# Fitting a Nanobody to a Clostridial Carbonic Anhydrase

The target is a carbonic anhydrase from Clostridium, one of a family of enzymes that interconvert carbon dioxide and bicarbonate. The binder is a nanobody. Each chain is numbered sequentially from its first residue, not by an antibody scheme.

Target sequence: MTNVEGWEIRFSSDTSILRNISSERRNELKDGQNPYAVIVSCSDSRVTPTTIFNAGLGEIFDVRLAGNVVDDEALGSIEYAVEHLNTPLVVVMGHESCGAVTATYNEVIKGEKVTGNMESFVEKITPSINKEGTVDDAIHTNIDRVVQEISEDEAIKTLIQQGKIKVVGAYYNLDGVVNFNE

Starting nanobody: QVQLQESGGGLVQAGGSLRLSCAASGRTDSTFFYGWFRQAPGKEREFVAAVLTIVDVPYYADSVKGRFTISRDNAKNTVFLQMNSLKPEDTAVYYCAGSDRLGSPKYAANYDYWGKGTQVTVSS

Modelled complex:
Amino acid sequence: MTNVEGWEIRFSSDTSILRNISSERRNELKDGQNPYAVIVSCSDSRVTPTTIFNAGLGEIFDVRLAGNVVDDEALGSIEYAVEHLNTPLVVVMGHESCGAVTATYNEVIKGEKVTGNMESFVEKITPSINKEGTVDDAIHTNIDRVVQEISEDEAIKTLIQQGKIKVVGAYYNLDGVVNFNE
Amino acid sequence: QVQLQESGGGLVQAGGSLRLSCAASGRTDSTFFYGWFRQAPGKEREFVAAVLTIVDVPYYADSVKGRFTISRDNAKNTVFLQMNSLKPEDTAVYYCAGSDRLGSPKYAANYDYWGKGTQVTVSS
Repeated sequence: MTNVEGWEIRFSSDTSILRNISSERRNELKDGQNPYAVIVSCSDSRVTPTTIFNAGLGEIFDVRLAGNVVDDEALGSIEYAVEHLNTPLVVVMGHESCGAVTATYNEVIKGEKVTGNMESFVEKITPSINKEGTVDDAIHTNIDRVVQEISEDEAIKTLIQQGKIKVVGAYYNLDGVVNFNE
Repeated sequence: QVQLQESGGGLVQAGGSLRLSCAASGRTDSTFFYGWFRQAPGKEREFVAAVLTIVDVPYYADSVKGRFTISRDNAKNTVFLQMNSLKPEDTAVYYCAGSDRLGSPKYAANYDYWGKGTQVTVSS
């Protein structure tokens, strides 16, 4: 058993070390990538999957939109990863204090309408708003609805039925903790 | 707080098979990954396989894909590594590890608990 004590110290000090970002790694990736997961998350600057998951180059496949919603391009990106890269896991990660969900909540509850192309994510999040619930309730419901939407995509649904991939929800607390929903 | 103990190592001829076991005890309900790593004399410790516990999704190093299978028992307290078609270059001490954090399963630095290791020797 070598270096176990040293590894634990680095983690317990709340210090992460980014691995696998060297020029050697970049050369290895010139022929392709093999990410272990697709992370569908919010574009929020506090929510960076590479940092949160302590990932190196080529290890996660990012799909990021405000409110962790999916449009046609996001679904196509997910399809690409699971079908062509054989990525076995899709994680939909919502987060504490999501601005897109808050904006949608304020439109539905307070009549504070967004304008322009922000309407596109508001339309997708609106079904997750419970008028008797909180913004945080809507954040969790939105995660579940996006998981369902991805899982009902015909190509993805087929792979799930074959046992080749799983789609799961997760919640990032902004304190560094990710909680998974199954 | 999680204790890991490997077993099942030994001497085997090339082309043969071994099954390693890793018994986990203590507070195991917070473990996201169990992984197997190996280290040959004079070489760096390298990733072999891992399983994401929440959904039982396996991950393999390219060098072992198709030959090794990681799995868990029904009680989820034991992690197995079934090693088939063994080659002399598979000779190493095999370590079981566990992580309470979500990160790439390929990095030893992402693992918080380690077993003491079990020797696997593949003769030609």

In the starting model, CDR2 ran along a largely greasy strip of the target. Leu52 packed on the target's Leu89, Ile54 on its Phe180 and Val57 on its Pro88, while Val55 packed on the target's Lys166 and hydrogen-bonded to it through its own backbone. Tyr59 packed on the target's Tyr36 and Pro88, and its side chain hydrogen-bonded to the backbone of Tyr36. CDR3 covered a more polar area: Ser104 bonded to the target's Glu59, Tyr107 to its Asn20 and Asn110 to its Asn54. From CDR1, Phe32 touched the target's Phe180.

Structures and verdicts alike were computed, not measured, so whether any of these designs really binds is unknown. Each variant was compared with the incumbent, the best design so far.

## CDR2 along the Lys166 strand

The first variant carried Val55→Ser and Tyr59→Phe, both in CDR2. Per the model, binding moved far downward relative to the incumbent, which stayed in place. The variant's placement was too uncertain to give reliable new contacts. Phenylalanine lacks the hydroxyl of tyrosine, so losing the side-chain bond to the target's Tyr36 probably contributed.

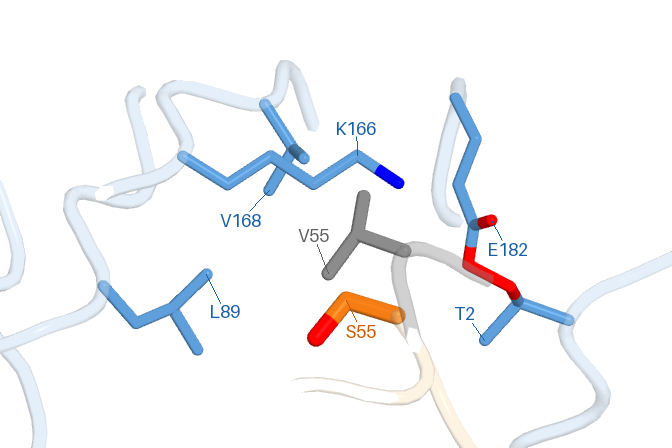
Close-up of Val55→Ser, with the old side chain gray, the new one orange and the target's residues, including Leu89, Lys166 and Val168, blue. Throughout, dashed lines are the polar contacts of just the one model drawn; the discussion ignores those that don't recur across predictions.

Next came Val55→Gln in CDR2 with Tyr107→Lys in CDR3. With both in place, the binder plausibly bound the target worse, by prediction, and the incumbent was kept. Gln55 turned to the target's Gly163 backbone and Lys164, giving up Lys166. Lys107 bonded to the backbone of the target's Leu18, but the tyrosine's packing on Arg19, Asn20 and Glu59 was gone. A likely factor is that lysine has no aromatic ring to restore that packing.

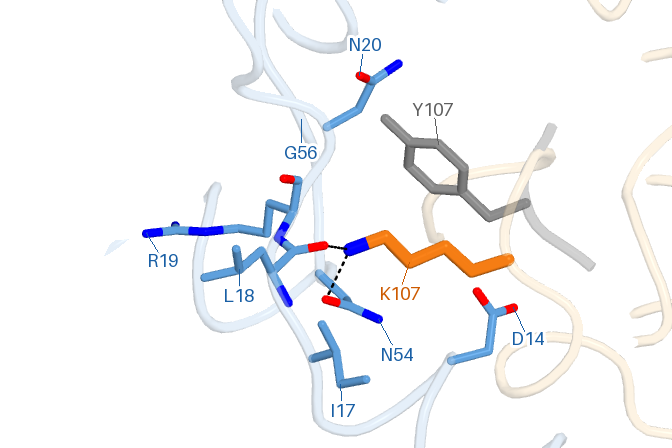
Close-up of Tyr107→Lys beside the target's Leu18, Arg19 and Asn20.

## The CDR3 tip over Tyr36 and Glu59

Gly103→Ala and Ser104→Thr changed neighbors at the tip of CDR3. Applied to this binder, the pair was predicted to be detrimental to binding, and the incumbent stood. Gly103 had only grazed the target's Tyr36 and Phe53, whereas Ser104 packed on Tyr36 and bonded to Glu59. The variant had no dependable pose, and threonine keeps a hydroxyl, so the contacts do not explain the loss.

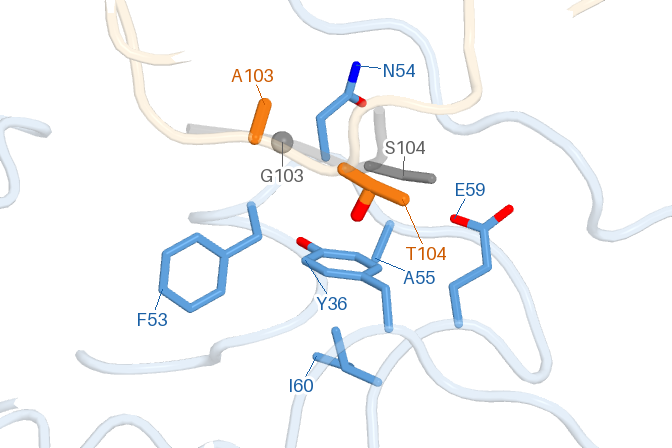
Close-up of Gly103→Ala and Ser104→Thr, laid onto the earlier design's pose, near the target's Tyr36, Phe53 and Glu59.

Leu52→Arg in CDR2 was then joined by Lys106→Tyr in CDR3. Through these mutations the binder's predicted affinity fell sharply, and they were not carried forward. Leu52 had packed on the target's Leu89, while Lys106 had made only slight contact with Asn34. The new pose was again unreliable, but a charged arginine probably suits a greasy neighbor such as Leu89 poorly.

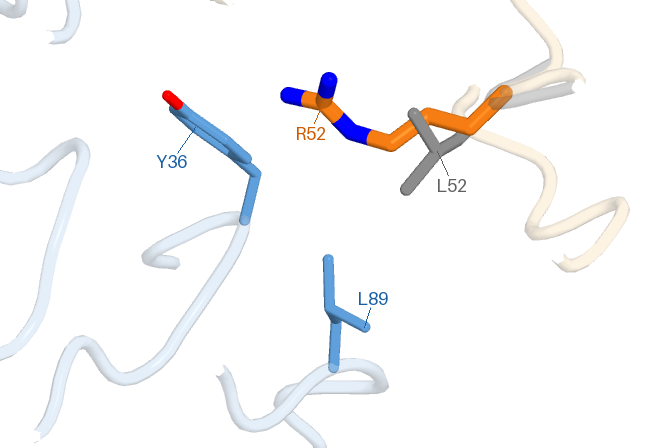
Close-up of Leu52→Arg, laid onto the earlier design's pose, near the target's Tyr36 and Leu89.

## Position 54 and the polar rim at 107

Ile54→Trp in CDR2 was combined with Tyr107→His in CDR3. This variant may well have bound the target far more tightly than the incumbent, according to the prediction, and it became the new incumbent. Ile54 had packed only on the target's Phe180; Trp54 reached Trp7, Leu89 and Phe180. His107 kept packing and a hydrogen bond at Glu59 but lost Arg19 and Asn20. The broad aromatic surface of tryptophan plausibly helped, though the two mutations were not separated.

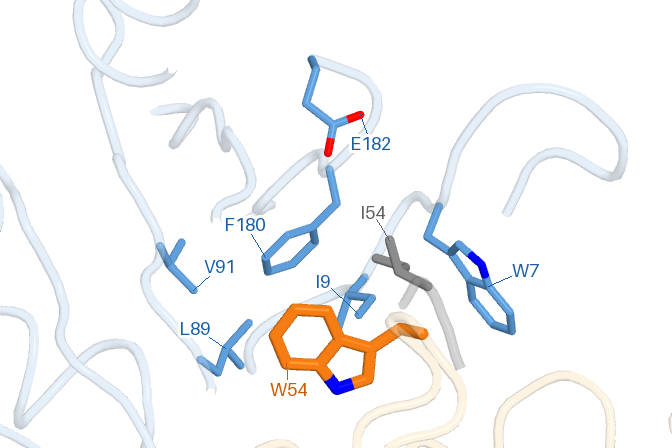
Close-up of Ile54→Trp among the target's Trp7, Leu89 and Phe180.

On that design, Gly103→Leu was paired with His107→Tyr, which restored the original tyrosine. Binding-wise, the variant was predicted to be severely impaired, and the incumbent held. Leu103 packed on the target's Asn54, and Tyr107 exchanged Glu59 for a hydrogen bond to Arg25. Meanwhile Trp54 and Val55 both lost the target's Leu89. The bulk of leucine where glycine had been may have forced this shift.

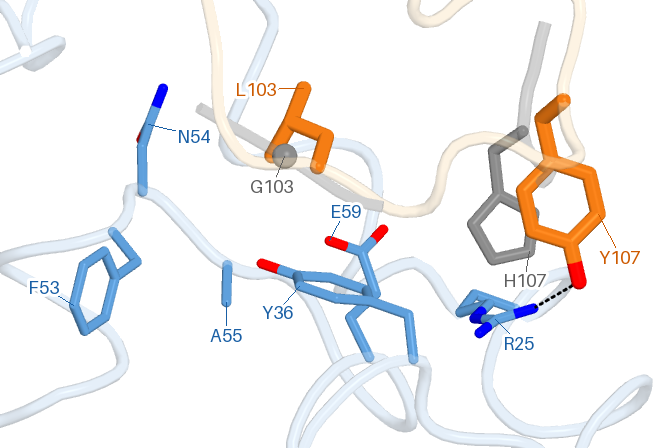
Close-up of Gly103→Leu and His107→Tyr near the target's Arg25, Asn54 and Glu59.

## CDR1, and CDR3 beside Arg25

Phe32→Lys in CDR1 was tried with Gly103→Leu. Per the model, binding moved far downward, so neither mutation was kept. In the incumbent, Phe32 packed on the target's Ile9; Lys32 found no lasting partner. Leu103 packed on the target's Phe53, but Leu102 lost that same residue and Ser104 lost its packing on Glu59. Replacing an aromatic ring with a charged chain beside isoleucine is one plausible cause.

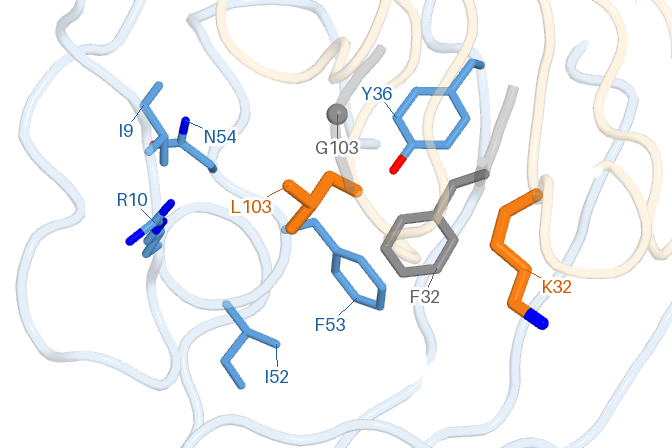
Close-up of Phe32→Lys and Gly103→Leu near the target's Ile9, Phe53 and Asn54.

His107→Tyr returned, this time with Ala109→Glu, also in CDR3. With these in place, the binder plausibly bound the target better, by prediction, and the design became the incumbent. Tyr107 now packed on the target's Arg25 and Glu59. Ala109 had touched nothing steadily, whereas Glu109 formed a salt bridge with Arg25. That pairing of opposite charges is the likeliest gain, although the mutations came together.

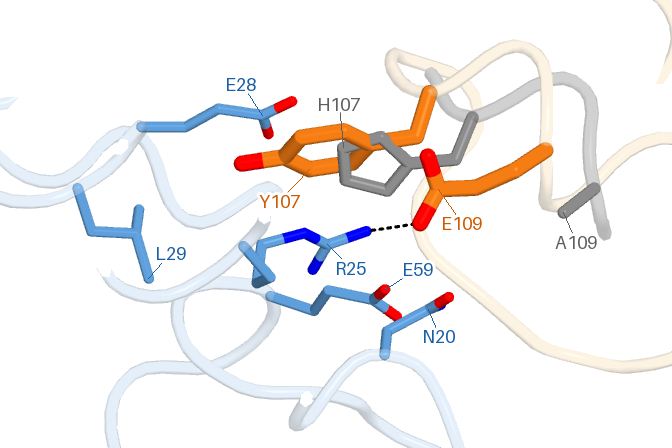
Close-up of His107→Tyr and Ala109→Glu near the target's Arg25 and Glu59.

Asp29→Leu in CDR1 accompanied Tyr107→Trp in CDR3. Applied to this binder, the pair was predicted to be strongly detrimental, leaving the incumbent unchanged. Position 29 had no steady contact before or after. Trp107 packed on the target's Arg19 and Asn20 instead of Arg25 and Glu59, in a different overall pose. Tryptophan's larger ring system may not fit the tyrosine's place.

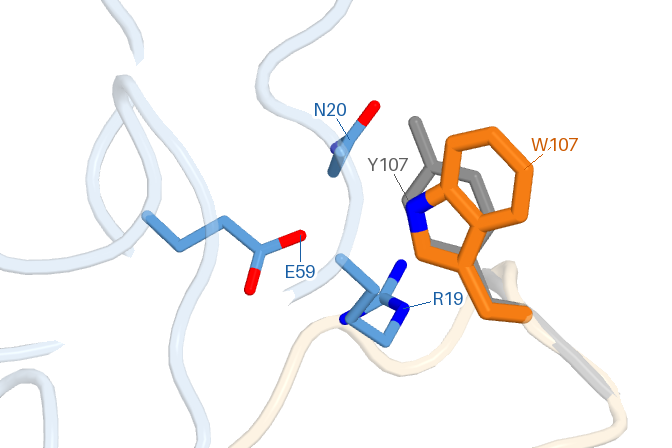
Close-up of Tyr107→Trp near the target's Arg19, Asn20 and Glu59, with the old binder laid onto the new pose.

## The CDR2 edge and its CDR3 neighbors

Val57→Gln in CDR2 was combined with Gly103→Met in CDR3. The binder's predicted affinity fell sharply, and the incumbent remained. Gln57 still packed on the target's Pro88 but lost Lys166, and Met103 made only glancing contacts. Elsewhere, Leu52 lost the target's Tyr36. Methionine's added bulk at a glycine position may have contributed.

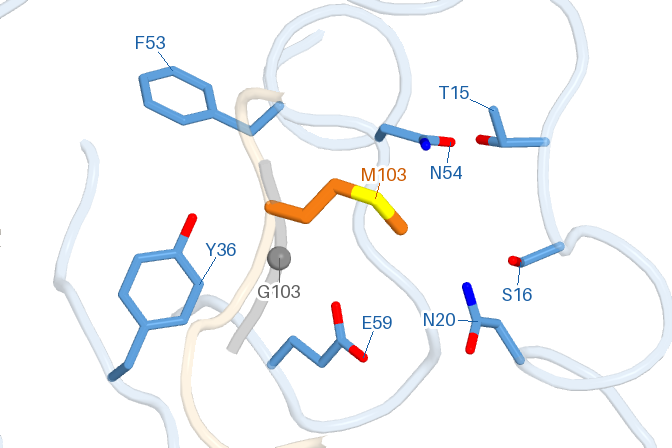
Close-up of Gly103→Met near the target's Tyr36, Phe53 and Asn54.

Asp56→His in CDR2 came with Tyr107→Met in CDR3. This variant may well have bound far less tightly than the incumbent, the computation suggested, and was set aside. Position 56 touched nothing steadily in either model. Met107 merely grazed the target's Asn20, and the binder adopted a different pose. Methionine cannot replace the tyrosine's aromatic ring or hydroxyl, a plausible part of the loss.

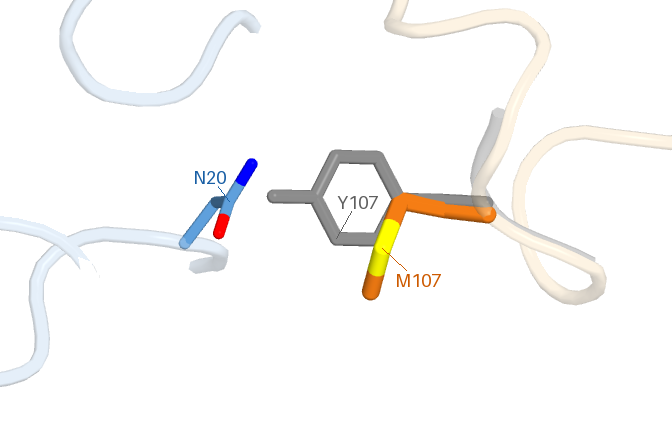
Close-up of Tyr107→Met near the target's Asn20, with the old binder laid onto the new pose.

Trp54→Ile restored the starting residue in CDR2, alongside Tyr107→Arg in CDR3. Binding-wise, the variant was predicted to be severely impaired, and the incumbent stayed. Ile54 kept the target's Phe180 but lost Trp7, Ile9 and Leu89, while Arg107 moved to Asn20. The smaller side chain at 54 probably gave up useful greasy contact, though Arg107 may share the blame.

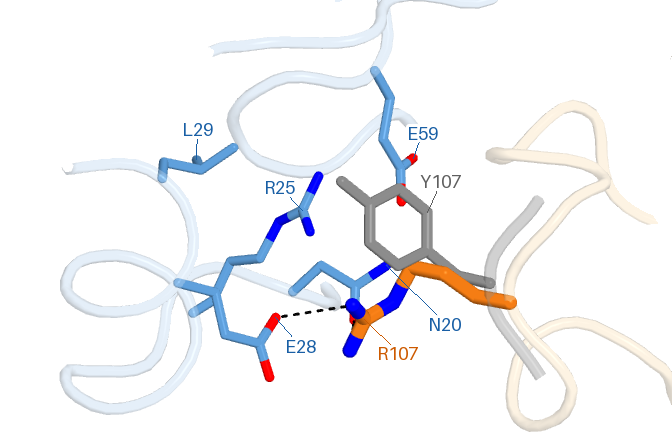
Close-up of Tyr107→Arg near the target's Asn20, Arg25 and Glu59.

## Arg101 and the base of the sheet

Arg101→Trp and Gly103→Met both altered CDR3. Per the model, binding moved downward relative to the incumbent, which was retained. Arg101 had sat near the target's Arg19, an unfavorable match of like charges. Trp101 packed on Ile9 and Arg10 instead, but Phe32 and Trp54 both lost Ile9. The tryptophan may have displaced them by competing for the same greasy residue.

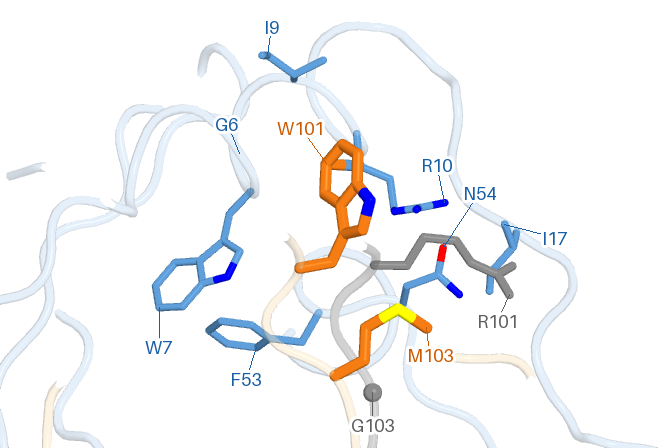
Close-up of Arg101→Trp and Gly103→Met near the target's Ile9, Arg10 and Asn54.

## CDR2 beside Pro88 and Tyr36

Val57→Ile and Tyr59→Trp were both in CDR2. With them in place, the binder plausibly bound the target far worse, by prediction, and the incumbent held. Ile57 kept the valine's packing on the target's Pro88 and Lys166. Trp59 still packed on Tyr36 and Pro88 but lost the hydrogen bond to the Tyr36 backbone. That missing polar contact is a likely contributor.

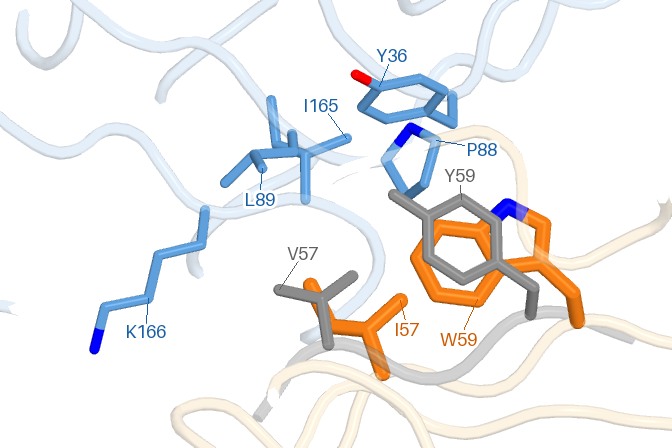
Close-up of Val57→Ile and Tyr59→Trp near the target's Tyr36, Pro88 and Lys166.

Val55→Ile in CDR2 was tried with Pro105→Trp in CDR3. Applied to this binder, the pair was predicted to be strongly detrimental, so the incumbent was unchanged. Ile55 packed on the target's Pro88, losing Leu89, Val168 and the backbone bond to Lys166. Trp105 still packed on Tyr36, but the whole pose differed. Extra bulk at either position could be responsible.

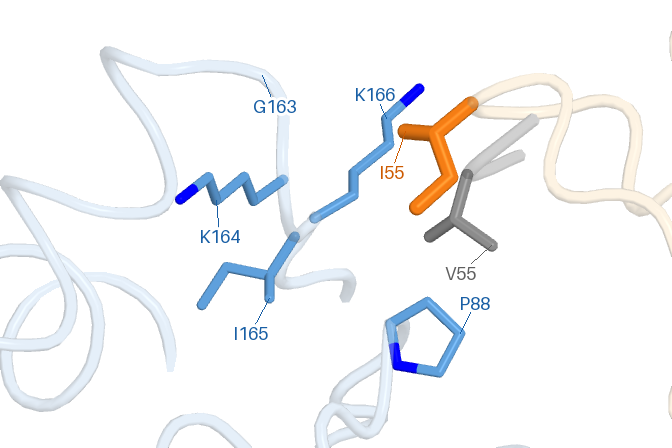
Close-up of Val55→Ile near the target's Pro88, Lys164 and Lys166, with the old binder laid onto the new pose.

The best design overall was therefore the one carrying Ile54→Trp and Ala109→Glu, with tyrosine back at 107. It was predicted to bind far better than the starting nanobody.

Final nanobody: QVQLQESGGGLVQAGGSLRLSCAASGRTDSTFFYGWFRQAPGKEREFVAAVLTWVDVPYYADSVKGRFTISRDNAKNTVFLQMNSLKPEDTAVYYCAGSDRLGSPKYAENYDYWGKGTQVTVSS

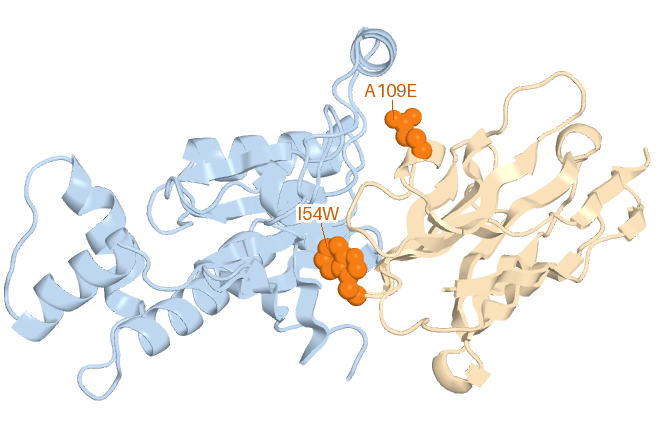
The whole final complex, with the target pale blue, the binder pale orange and the side chains that differ from the start shown as orange spheres.

## What this target wants from a binder

The predictions favor a broad aromatic side chain at binder position 54, set among the target's Trp7, Ile9, Leu89 and Phe180. Gaining tryptophan there accompanied a large improvement and losing it a large decline, though position 107 changed both times.

Position 59 favors tyrosine, which offers both a ring and a polar group to the target's Tyr36; phenylalanine and tryptophan each appeared in losing pairs. Valine looks best at 55, where serine, glutamine and isoleucine all accompanied losses. Leucine at 52 and phenylalanine at 32 suit greasy surroundings, and a positive charge is best avoided at both.

In CDR3, tyrosine at 107 works with glutamate at 109 around the target's Arg25 and Glu59. Histidine at 107 was tolerated in one improved design, but lysine, arginine, methionine and tryptophan all came with losses. An acidic side chain at 109 makes sense opposite Arg25, though it was tested only once, alongside another mutation. Glycine at 103 seems worth keeping, since alanine, leucine and methionine all featured in losing pairs, never alone. Arg101 remains an open question: its closeness to the target's Arg19 looks unfavorable, yet the one replacement tried did not help in its pairing.